User: The target is the penicillinase repressor from Flavobacterium, possibly one domain of it, and the starting binder is a nanobody.
Target sequence: MKPIKTKVTPDQIMALEKLMEQLVDFKPTAISNKVVKSVLEDVADKIHVRYRKIIKSADLFNAKKTIGLELKYHEAASMHTFIQMSLPNIPKEEKAYNDLFKLSNDLHQKLI
Starting binder sequence: QVQLQESGGGLVQAGGSLRLSCAASGSISRFDIVGWYRQAPGKLRELVAAITDRGYLIYADSVKGRFTISRDNAKNTVYLQMNSLKAEDTAVYYCNARRWGLFSSYEYWGQGTQVTVSS

Predicted starting complex, target first:
């Protein structure tokens, strides 16, 4: 499978970091969702690296800045699944909702 | 709701110094980042300096070595020490505090304080 390449904004990295924190409370019973959780525990390390870099730089304040994020197909699919599971619990008025919704759409287009 | 109030602005000759303060009505330790922006007439608002909740310091290239940001969490106050001031530093300086969250994210701005550097 080809790797999935996407570009994310600093605000999307911040929202993803906060979303990855929710993995500890994600307690799936279905095997497919256990796979999603297991995959995303490794992806969270990639997100954390991006977060640590961006939080230390003036780029955090540049809304036009994009950061490359390269995911294996199953990593991108698991991220898309978890975002879709999480969006109904996030108020639609929150900036994080829009940041994650846009990323979810981009991942979906690249997965199909 | 947190309110931010800037003070310490004014008129100063080039080469001089000023210390800006930003007093918060609530705990600043809850924010991911607090800092200072400035806006000169006819220009976009730009980052000057910021400090993260972990203590990382961020400076615009134009102020590195001249400005120092700090905070006192016990006093809920953020400081900007501005040394070797230049005419180009003339602007309204705004305090900003921001937290990213999934369920409530927030950003607060102060009203601004004028800094004028005469040559």
């Amino acid at each position: 499978m080809k790797p999935i390449k996407t570009k994310v904004t600093p605000d999307q990295i911040m929202a993803l970091e906060k979303l990855m924190e929710q993995l500890v409370d994600f307690k799936p019973t279905a095997i497919s969702n256990k796979v999603v959780k297991s995959v995303l525990e490794d992806v969270a390390d990639k997100i954390h690296v991006r977060y640590r870099k961006i939080i230390k730089s003036a780029d955090l304040f540049n809304a036009k800045k994009t950061i490359g994020l390269e995911l294996k197909y199953h990593e991108a699919a698991s991220m898309h699944t978890f975002i879709q599971m999480s969006l109904p619990n996030i108020p639609k008025e929150e900036k994080a909702y829009n940041d994650l919704f846009k990323l979810s759409n981009d991942l979906h287009q690249k997965l199909i | 709701q947190v309110q931010l109030q800037e003070s310490g602005g004014g008129l100063v000759q080039a080469g001089g110094s000023l210390r800006l303060s930003c007093a918060a009505s609530g705990s600043i330790s809850r924010f991911d980042i607090v800092g200072w922006y400035r806006q000169a007439p006819g220009k976009l608002r730009e980052l000057v300096a910021a400090i993260t909740d972990r203590g990382y310091l961020i400076y615009a290239d134009s102020v590195k070595g001249r400005f120092t940001i700090s905070r006192d969490n016990a006093k809920n106050t953020v400081y900007l020490q501005m040394n070797s001031l230049k005419a180009e530093d003339t602007a309204v300086y705004y305090c900003n505090a921001r937290r990213w969250g999934l369920f409530s994210s927030y950003e607060y701005w102060g009203q601004g304080t004028q800094v004028t550097v005469s040559s």
The structures are models, and every effect on binding discussed here comes from a computed judgement of the interface, not from an experiment. Residues are numbered sequentially along each chain. Take F103→Y in the binder's CDR3 first. What does it do?

Advisor: The variant is expected to be a much stronger binder, so Y103 is carried forward. In the starting design, F103 only grazes the target's Q22, N89, I90, P91 and E94. Y103 settles against N89 and I90. Tyrosine keeps the aromatic ring and adds a polar hydroxyl, which probably suits a patch that mixes polar and greasy residues.

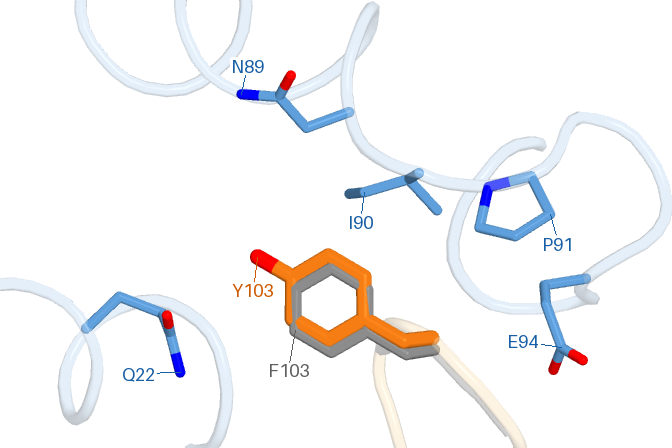
Close-up of F103→Y with the target's Q22, N89, I90, P91 and E94; the old side chain is gray, the new one orange and the target's residues blue. Each close-up shows one of several predicted models, with close polar atoms joined by dashes; the description keeps to bonds found in a majority of the models.

User: With Y103 in the incumbent, consider I58→L in CDR2. Both side chains are greasy and equal in size. Does the swap matter?

Advisor: It does: the predicted effect is negative, and I58 stays. The isoleucine packs against the target's K56, A58 and F61. L58 still reaches K56 and F61 and picks up S57, but loses A58. That is a small change in contacts, so they explain the result only in part. The difference in branching between the two side chains may matter here.

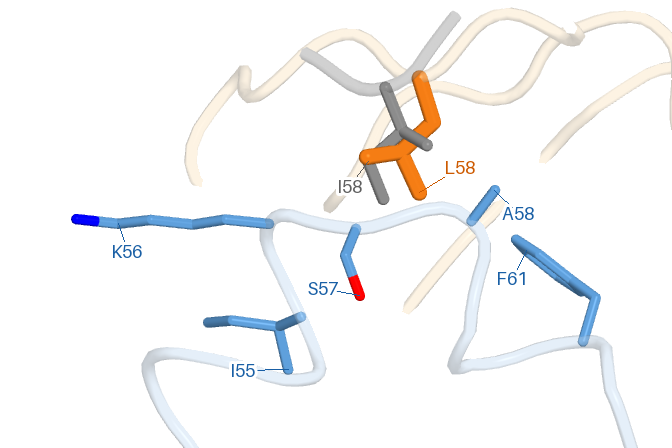
Close-up of I58→L with the target's I55, K56, S57, A58 and F61.

User: Next is I33→A in CDR1, which trims a large greasy side chain to a single methyl group.

Advisor: This variant comes out ahead in the prediction, and A33 joins the incumbent. I33 packs on the target's F61, and the much smaller A33 still does. Nearby, the binder's I58 gains contact with S57, while L102 picks up A15 and gives up Q22. One plausible reading is that a smaller residue relieves crowding beside F61 without losing touch with it.

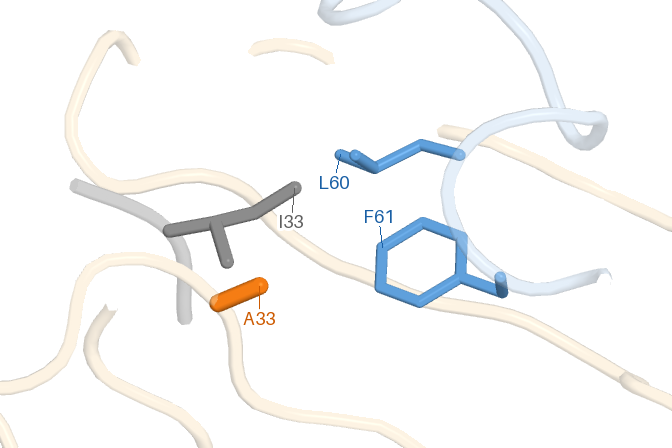
Close-up of I33→A with the target's L60 and F61.

User: In CDR3, what about W100→I, an aromatic residue replaced by an aliphatic one?

Advisor: Predicted binding is sharply reduced, so W100 stays. The tryptophan hydrogen-bonds to the target's D11 and packs on M14 and L60. I100 merely brushes D11 and K18. The binder's Y103 also loses a hydrogen bond to Q22, although R98 gains one to the backbone of L60. Isoleucine has neither the aromatic surface nor a side chain that can hydrogen-bond, which probably accounts for much of the loss.

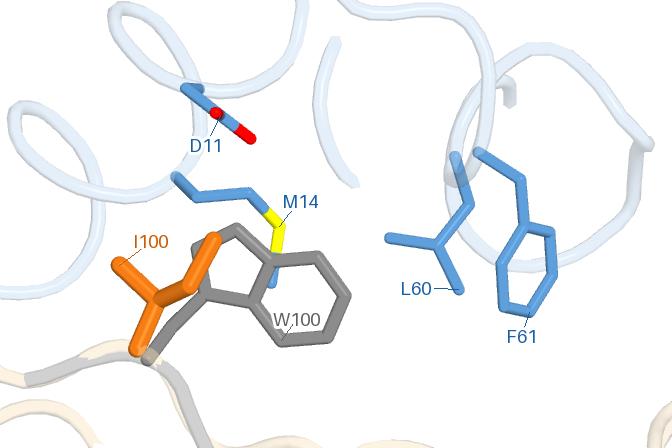
Close-up of W100→I with the target's D11, M14, L60 and F61.

User: Back in CDR2, A50→M puts a long, flexible side chain where a tiny one sits.

Advisor: The edit is predicted to be very harmful, and A50 is kept. A50 packs on the target's F61. For M50 the model offers no placement reliable enough to read contacts from, so the loss can't be traced to a particular interaction. The likeliest inference is size: methionine may be too large for the space beside F61.

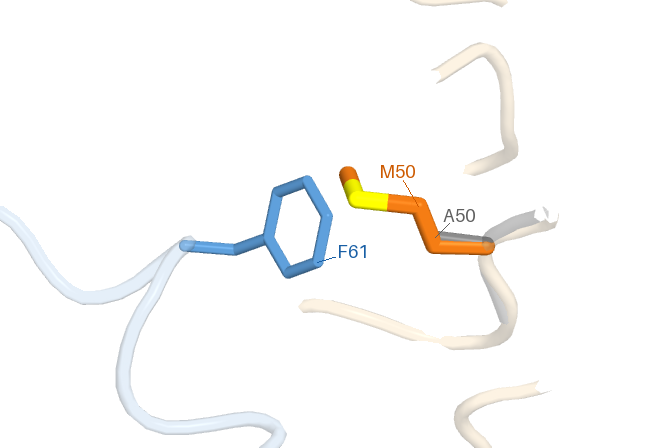
A50→M laid onto the earlier design's pose, with the target's F61.

User: How does R98→P in CDR3 fare?

Advisor: It is expected to be a far weaker binder, and the incumbent keeps R98. The arginine forms a salt bridge with the target's D11, though it also sits near the like-charged K95. P98 has only a marginal contact with F61. Proline carries no charge, so it can't replace the salt bridge, and that is a reasonable explanation for the drop.

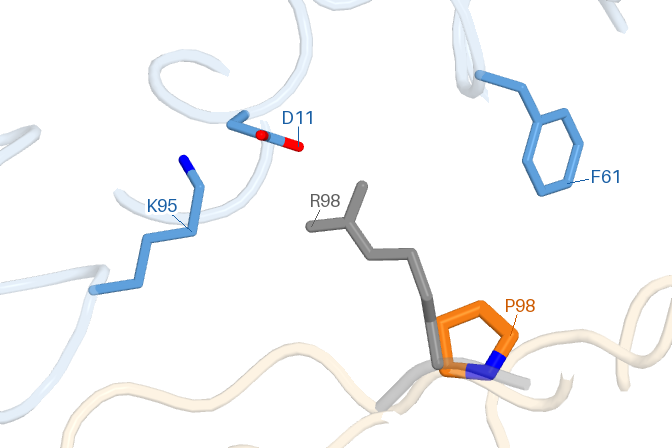
Close-up of R98→P with the target's D11, F61 and K95.

User: Position 58 again, this time I58→V, which is slightly smaller but still branched next to the backbone.

Advisor: Predicted binding is improved, and V58 enters the incumbent. V58 keeps the isoleucine's contacts with the target's K56, S57, A58 and F61. The neighbouring T52 of the binder now hydrogen-bonds to the backbone of I55 and packs on L60 and F61. Perhaps the slimmer side chain lets this stretch of CDR2 settle closer, while keeping the branched shape that leucine lacks.

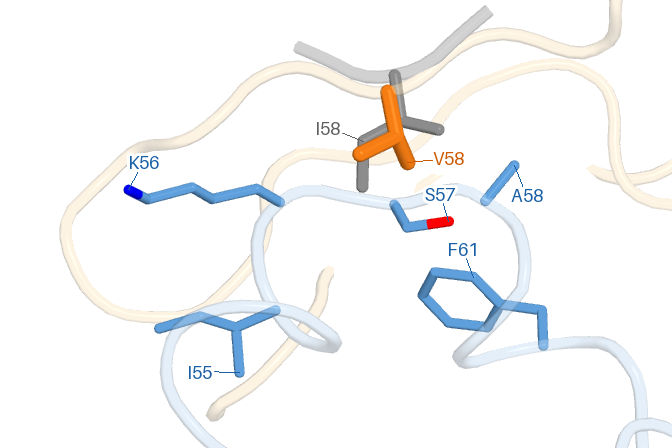
Close-up of I58→V with the target's I55, K56, S57, A58 and F61.

User: Does W100→Y, which keeps an aromatic ring at that position, change anything?

Advisor: Overall, no: predicted binding is unchanged, and the incumbent keeps W100. The contacts do shift. W100 bonds to the target's D11 and packs on M14 and L60. Y100 hydrogen-bonds to the backbone of D11 and to D99, and packs on D11, M14, A15, K95 and A96. In exchange, the binder's R98 loses its salt bridge with D11, S105 loses its side-chain hydrogen bond to E94, and L102 leaves I90. The gains and losses seem to balance, with an aromatic, hydrogen-bonding side chain present either way.

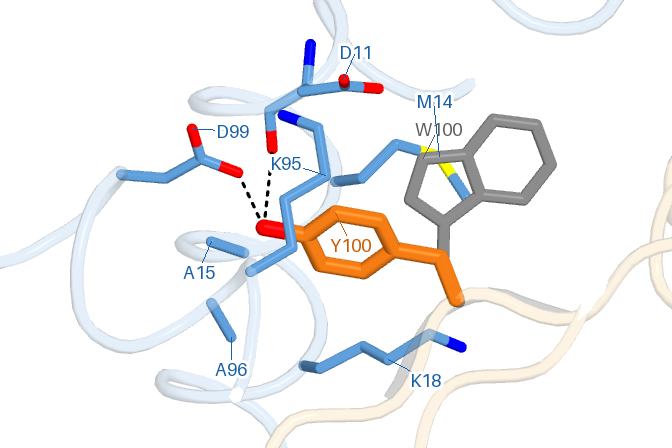
Close-up of W100→Y with the target's D11, M14, A15, K18, K95, A96 and D99.

User: R54→D reverses a charge in CDR2. The target has an arginine, R52, close by. Does the acid help?

Advisor: No, the variant falls far behind in the prediction, and R54 remains. R54 packs on the target's R52 and I55 despite the like charge. D54 makes no lasting contact, and the binder's T52 loses its hydrogen bond to I55 and its packing on L60 and F61. Charge alone would favor the acid, so reach may count for more: aspartate is much shorter than arginine.

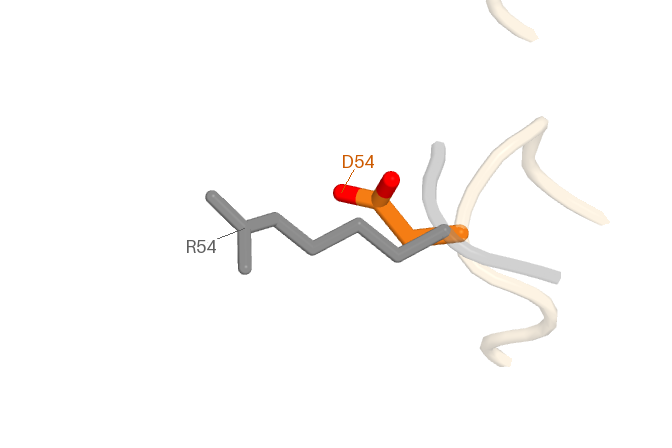
R54→D, with the old binder laid onto the new pose; no target residue is close enough to be drawn.

User: The incumbent now has V58 where I58 used to be. Does W100→I look any different in that setting?

Advisor: It is still predicted to be very harmful, so W100 stays. I100 keeps packing on the target's M14 but loses L60 and the hydrogen bond to D11. The binder's R98 gains contact with F61 and a hydrogen bond to the backbone of L60, while L47, D53 and R54 each lose some packing. As before, an aliphatic side chain appears to be a poor substitute for the aromatic one.

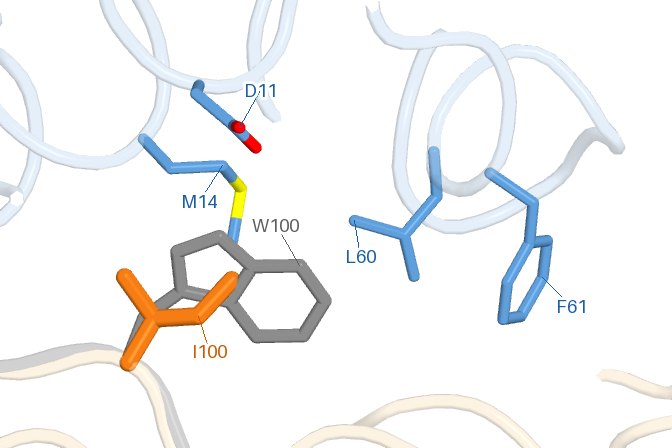
Close-up of W100→I in the V58 background, with the target's D11, M14, L60 and F61.

User: And R98→L, which keeps some bulk but drops the charge?

Advisor: The predicted effect is strongly negative, and R98 is retained. L98 holds no steady contact with the target, so the salt bridge with D11 is gone. The binder's W100 also loses its hydrogen bond to D11, and L102 loses its packing on I90. Bulk without a positive charge doesn't seem to be enough beside this acidic residue.

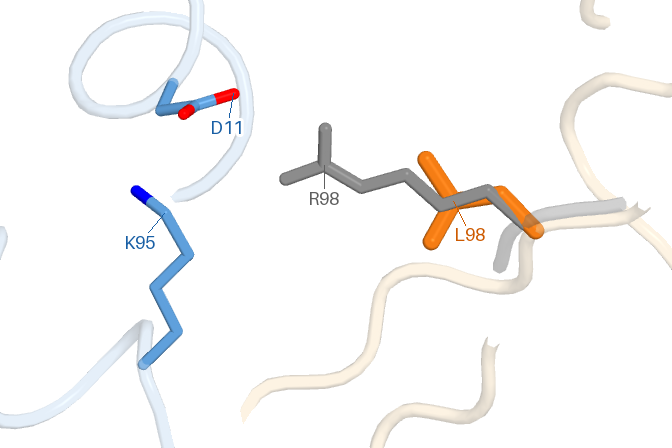
Close-up of R98→L with the target's D11 and K95.

User: What about D53→G in CDR2, which removes the side chain altogether?

Advisor: This one looks harmless: the prediction puts it level with the incumbent, which keeps D53. The aspartate hydrogen-bonds to the target's Y51 and packs on I55, and G53 does neither. The binder's T52 and R54 also lose packing on L60 and R52. Since predicted binding holds, these contacts may contribute little.

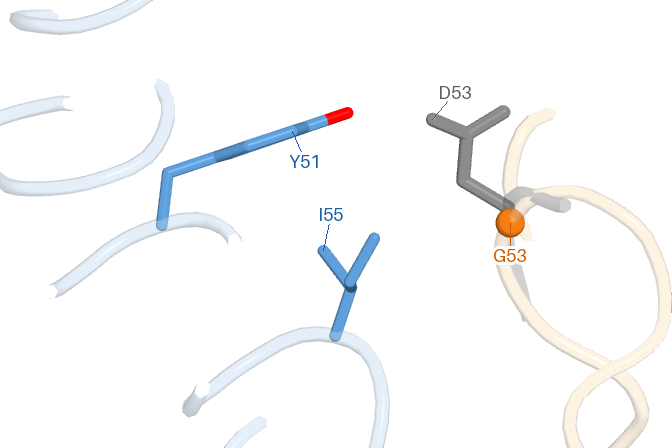
Close-up of D53→G with the target's Y51 and I55.

User: At position 103, Y103→H keeps a ring that is both aromatic and polar. Is that enough?

Advisor: Not quite. The variant is expected to be a weaker binder, and Y103 stays. Y103 packs on the target's Q22, N89 and I90. H103 hydrogen-bonds to the backbone of N89 and packs on P91 instead, while the binder's T52, D53 and R54 lose some packing. Histidine's smaller ring may cover this patch less well.

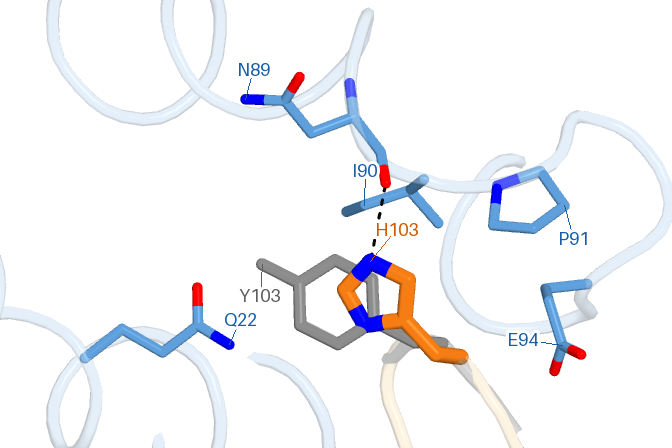
Close-up of Y103→H with the target's Q22, N89, I90, P91 and E94.

User: Could W100→M work, with a long, greasy and flexible side chain?

Advisor: Predicted binding is greatly reduced, and W100 is kept. M100 packs on the target's D11 but loses the hydrogen bond there, along with M14 and L60. The binder's R98 swaps its salt bridge with D11 for packing on F61, and L102 leaves A15. Length doesn't appear to make up for the missing aromatic ring.

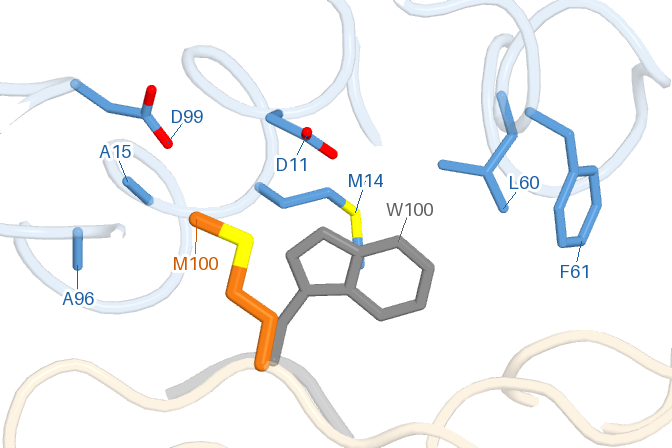
Close-up of W100→M with the target's D11, M14, A15, L60, F61, A96 and D99.

User: R98→N is polar but uncharged. Does polarity suffice?

Advisor: It seems not: the variant is predicted to bind far more weakly, so R98 stays. N98 makes no stable contact with the target, and the salt bridge with D11 disappears. The binder's T52 also loses its contacts with I55, L60 and F61. Asparagine is shorter than arginine and has no charge to offer D11, which fits the drop.

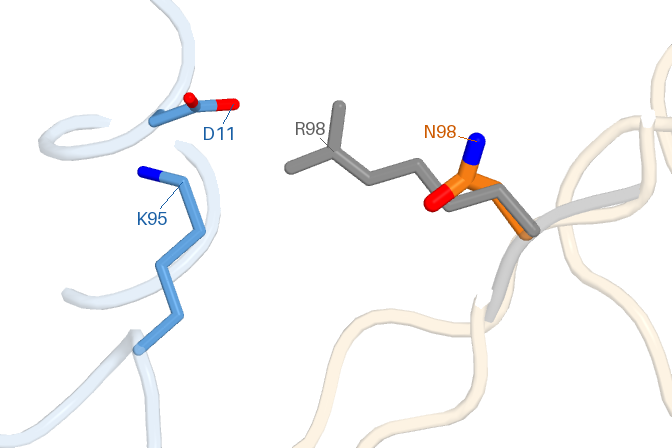
Close-up of R98→N with the target's D11 and K95.

User: Y103→A strips position 103 down to a methyl group. What then?

Advisor: The edit is predicted to be severely harmful, and the incumbent keeps Y103. Packing on the target's Q22, N89 and I90 gives way to faint contact with P91 and E94. The binder's T52 and R54 lose some packing too. Alanine has no ring to cover the patch, the simplest explanation for the loss.

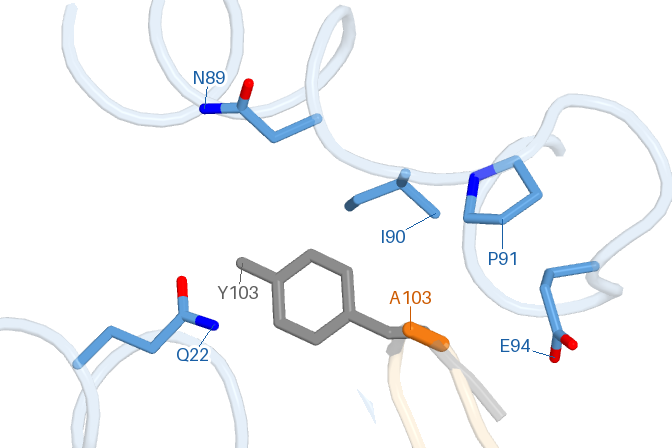
Close-up of Y103→A with the target's Q22, N89, I90, P91 and E94.

User: S105→R in CDR3 places a positive charge near the target's E94. Does the attraction pay off?

Advisor: It doesn't in the prediction, where the variant comes out far behind and S105 stays. S105 hydrogen-bonds to E94 through both its backbone and its side chain. R105 loses both bonds and hardly meets E94, while the binder's T52 and D53 lose contacts with I55, L60 and Y51. Arginine's size may disturb the close fit that a small serine allows.

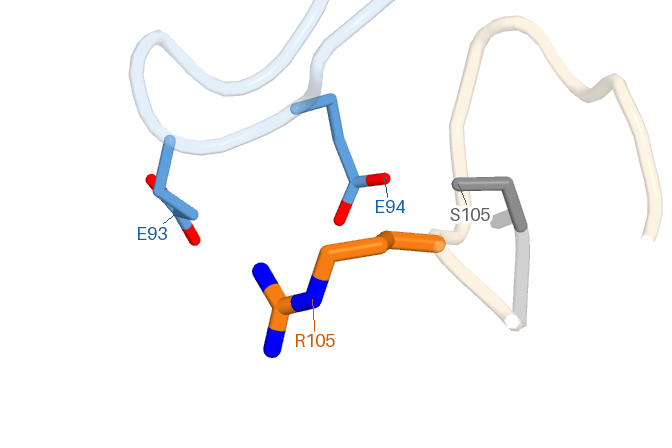
Close-up of S105→R with the target's E93 and E94.

User: Which design stands at the end, and what does this target want from a binder?

Advisor: The overall best is the starting design with F103→Y + I33→A + I58→V, and it is expected to bind far more strongly than the start.
Final binder sequence: QVQLQESGGGLVQAGGSLRLSCAASGSISRFDAVGWYRQAPGKLRELVAAITDRGYLVYADSVKGRFTISRDNAKNTVYLQMNSLKAEDTAVYYCNARRWGLYSSYEYWGQGTQVTVSS

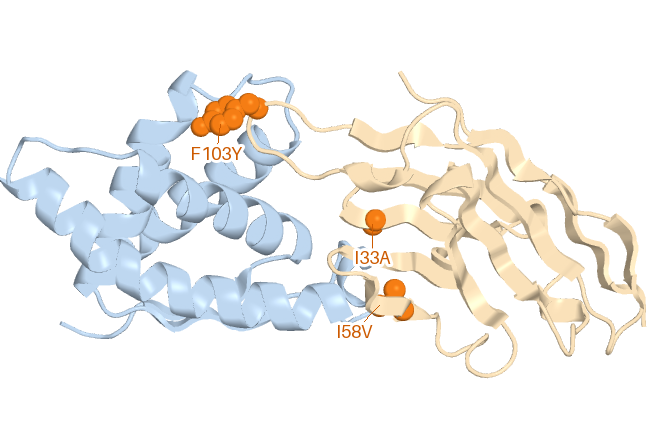
The whole final complex, with the target pale blue, the binder pale orange and the side chains that differ from the start as orange spheres.

Around the target's F61, the predictions favor compact greasy side chains: alanine at 33 and 50, and valine at 58. Methionine at 50 and leucine at 58 are best avoided.

In CDR3, they favor an aromatic residue that can hydrogen-bond at position 100, near D11 and M14. Tryptophan and tyrosine come out level, while isoleucine and methionine fall far behind. Position 103 favors tyrosine against Q22, N89 and I90, ahead of phenylalanine, histidine and alanine.

Position 98 favors arginine, facing D11; proline, leucine and asparagine all do badly. The salt bridge may not be the whole story, because the Y100 variant loses it and still holds level. Position 105 favors a small serine beside E94 over a bulky arginine.

At the edge of CDR2, arginine at 54 is favored over aspartate, even next to the target's R52. Position 53 looks tolerant, since glycine does as well there as aspartate.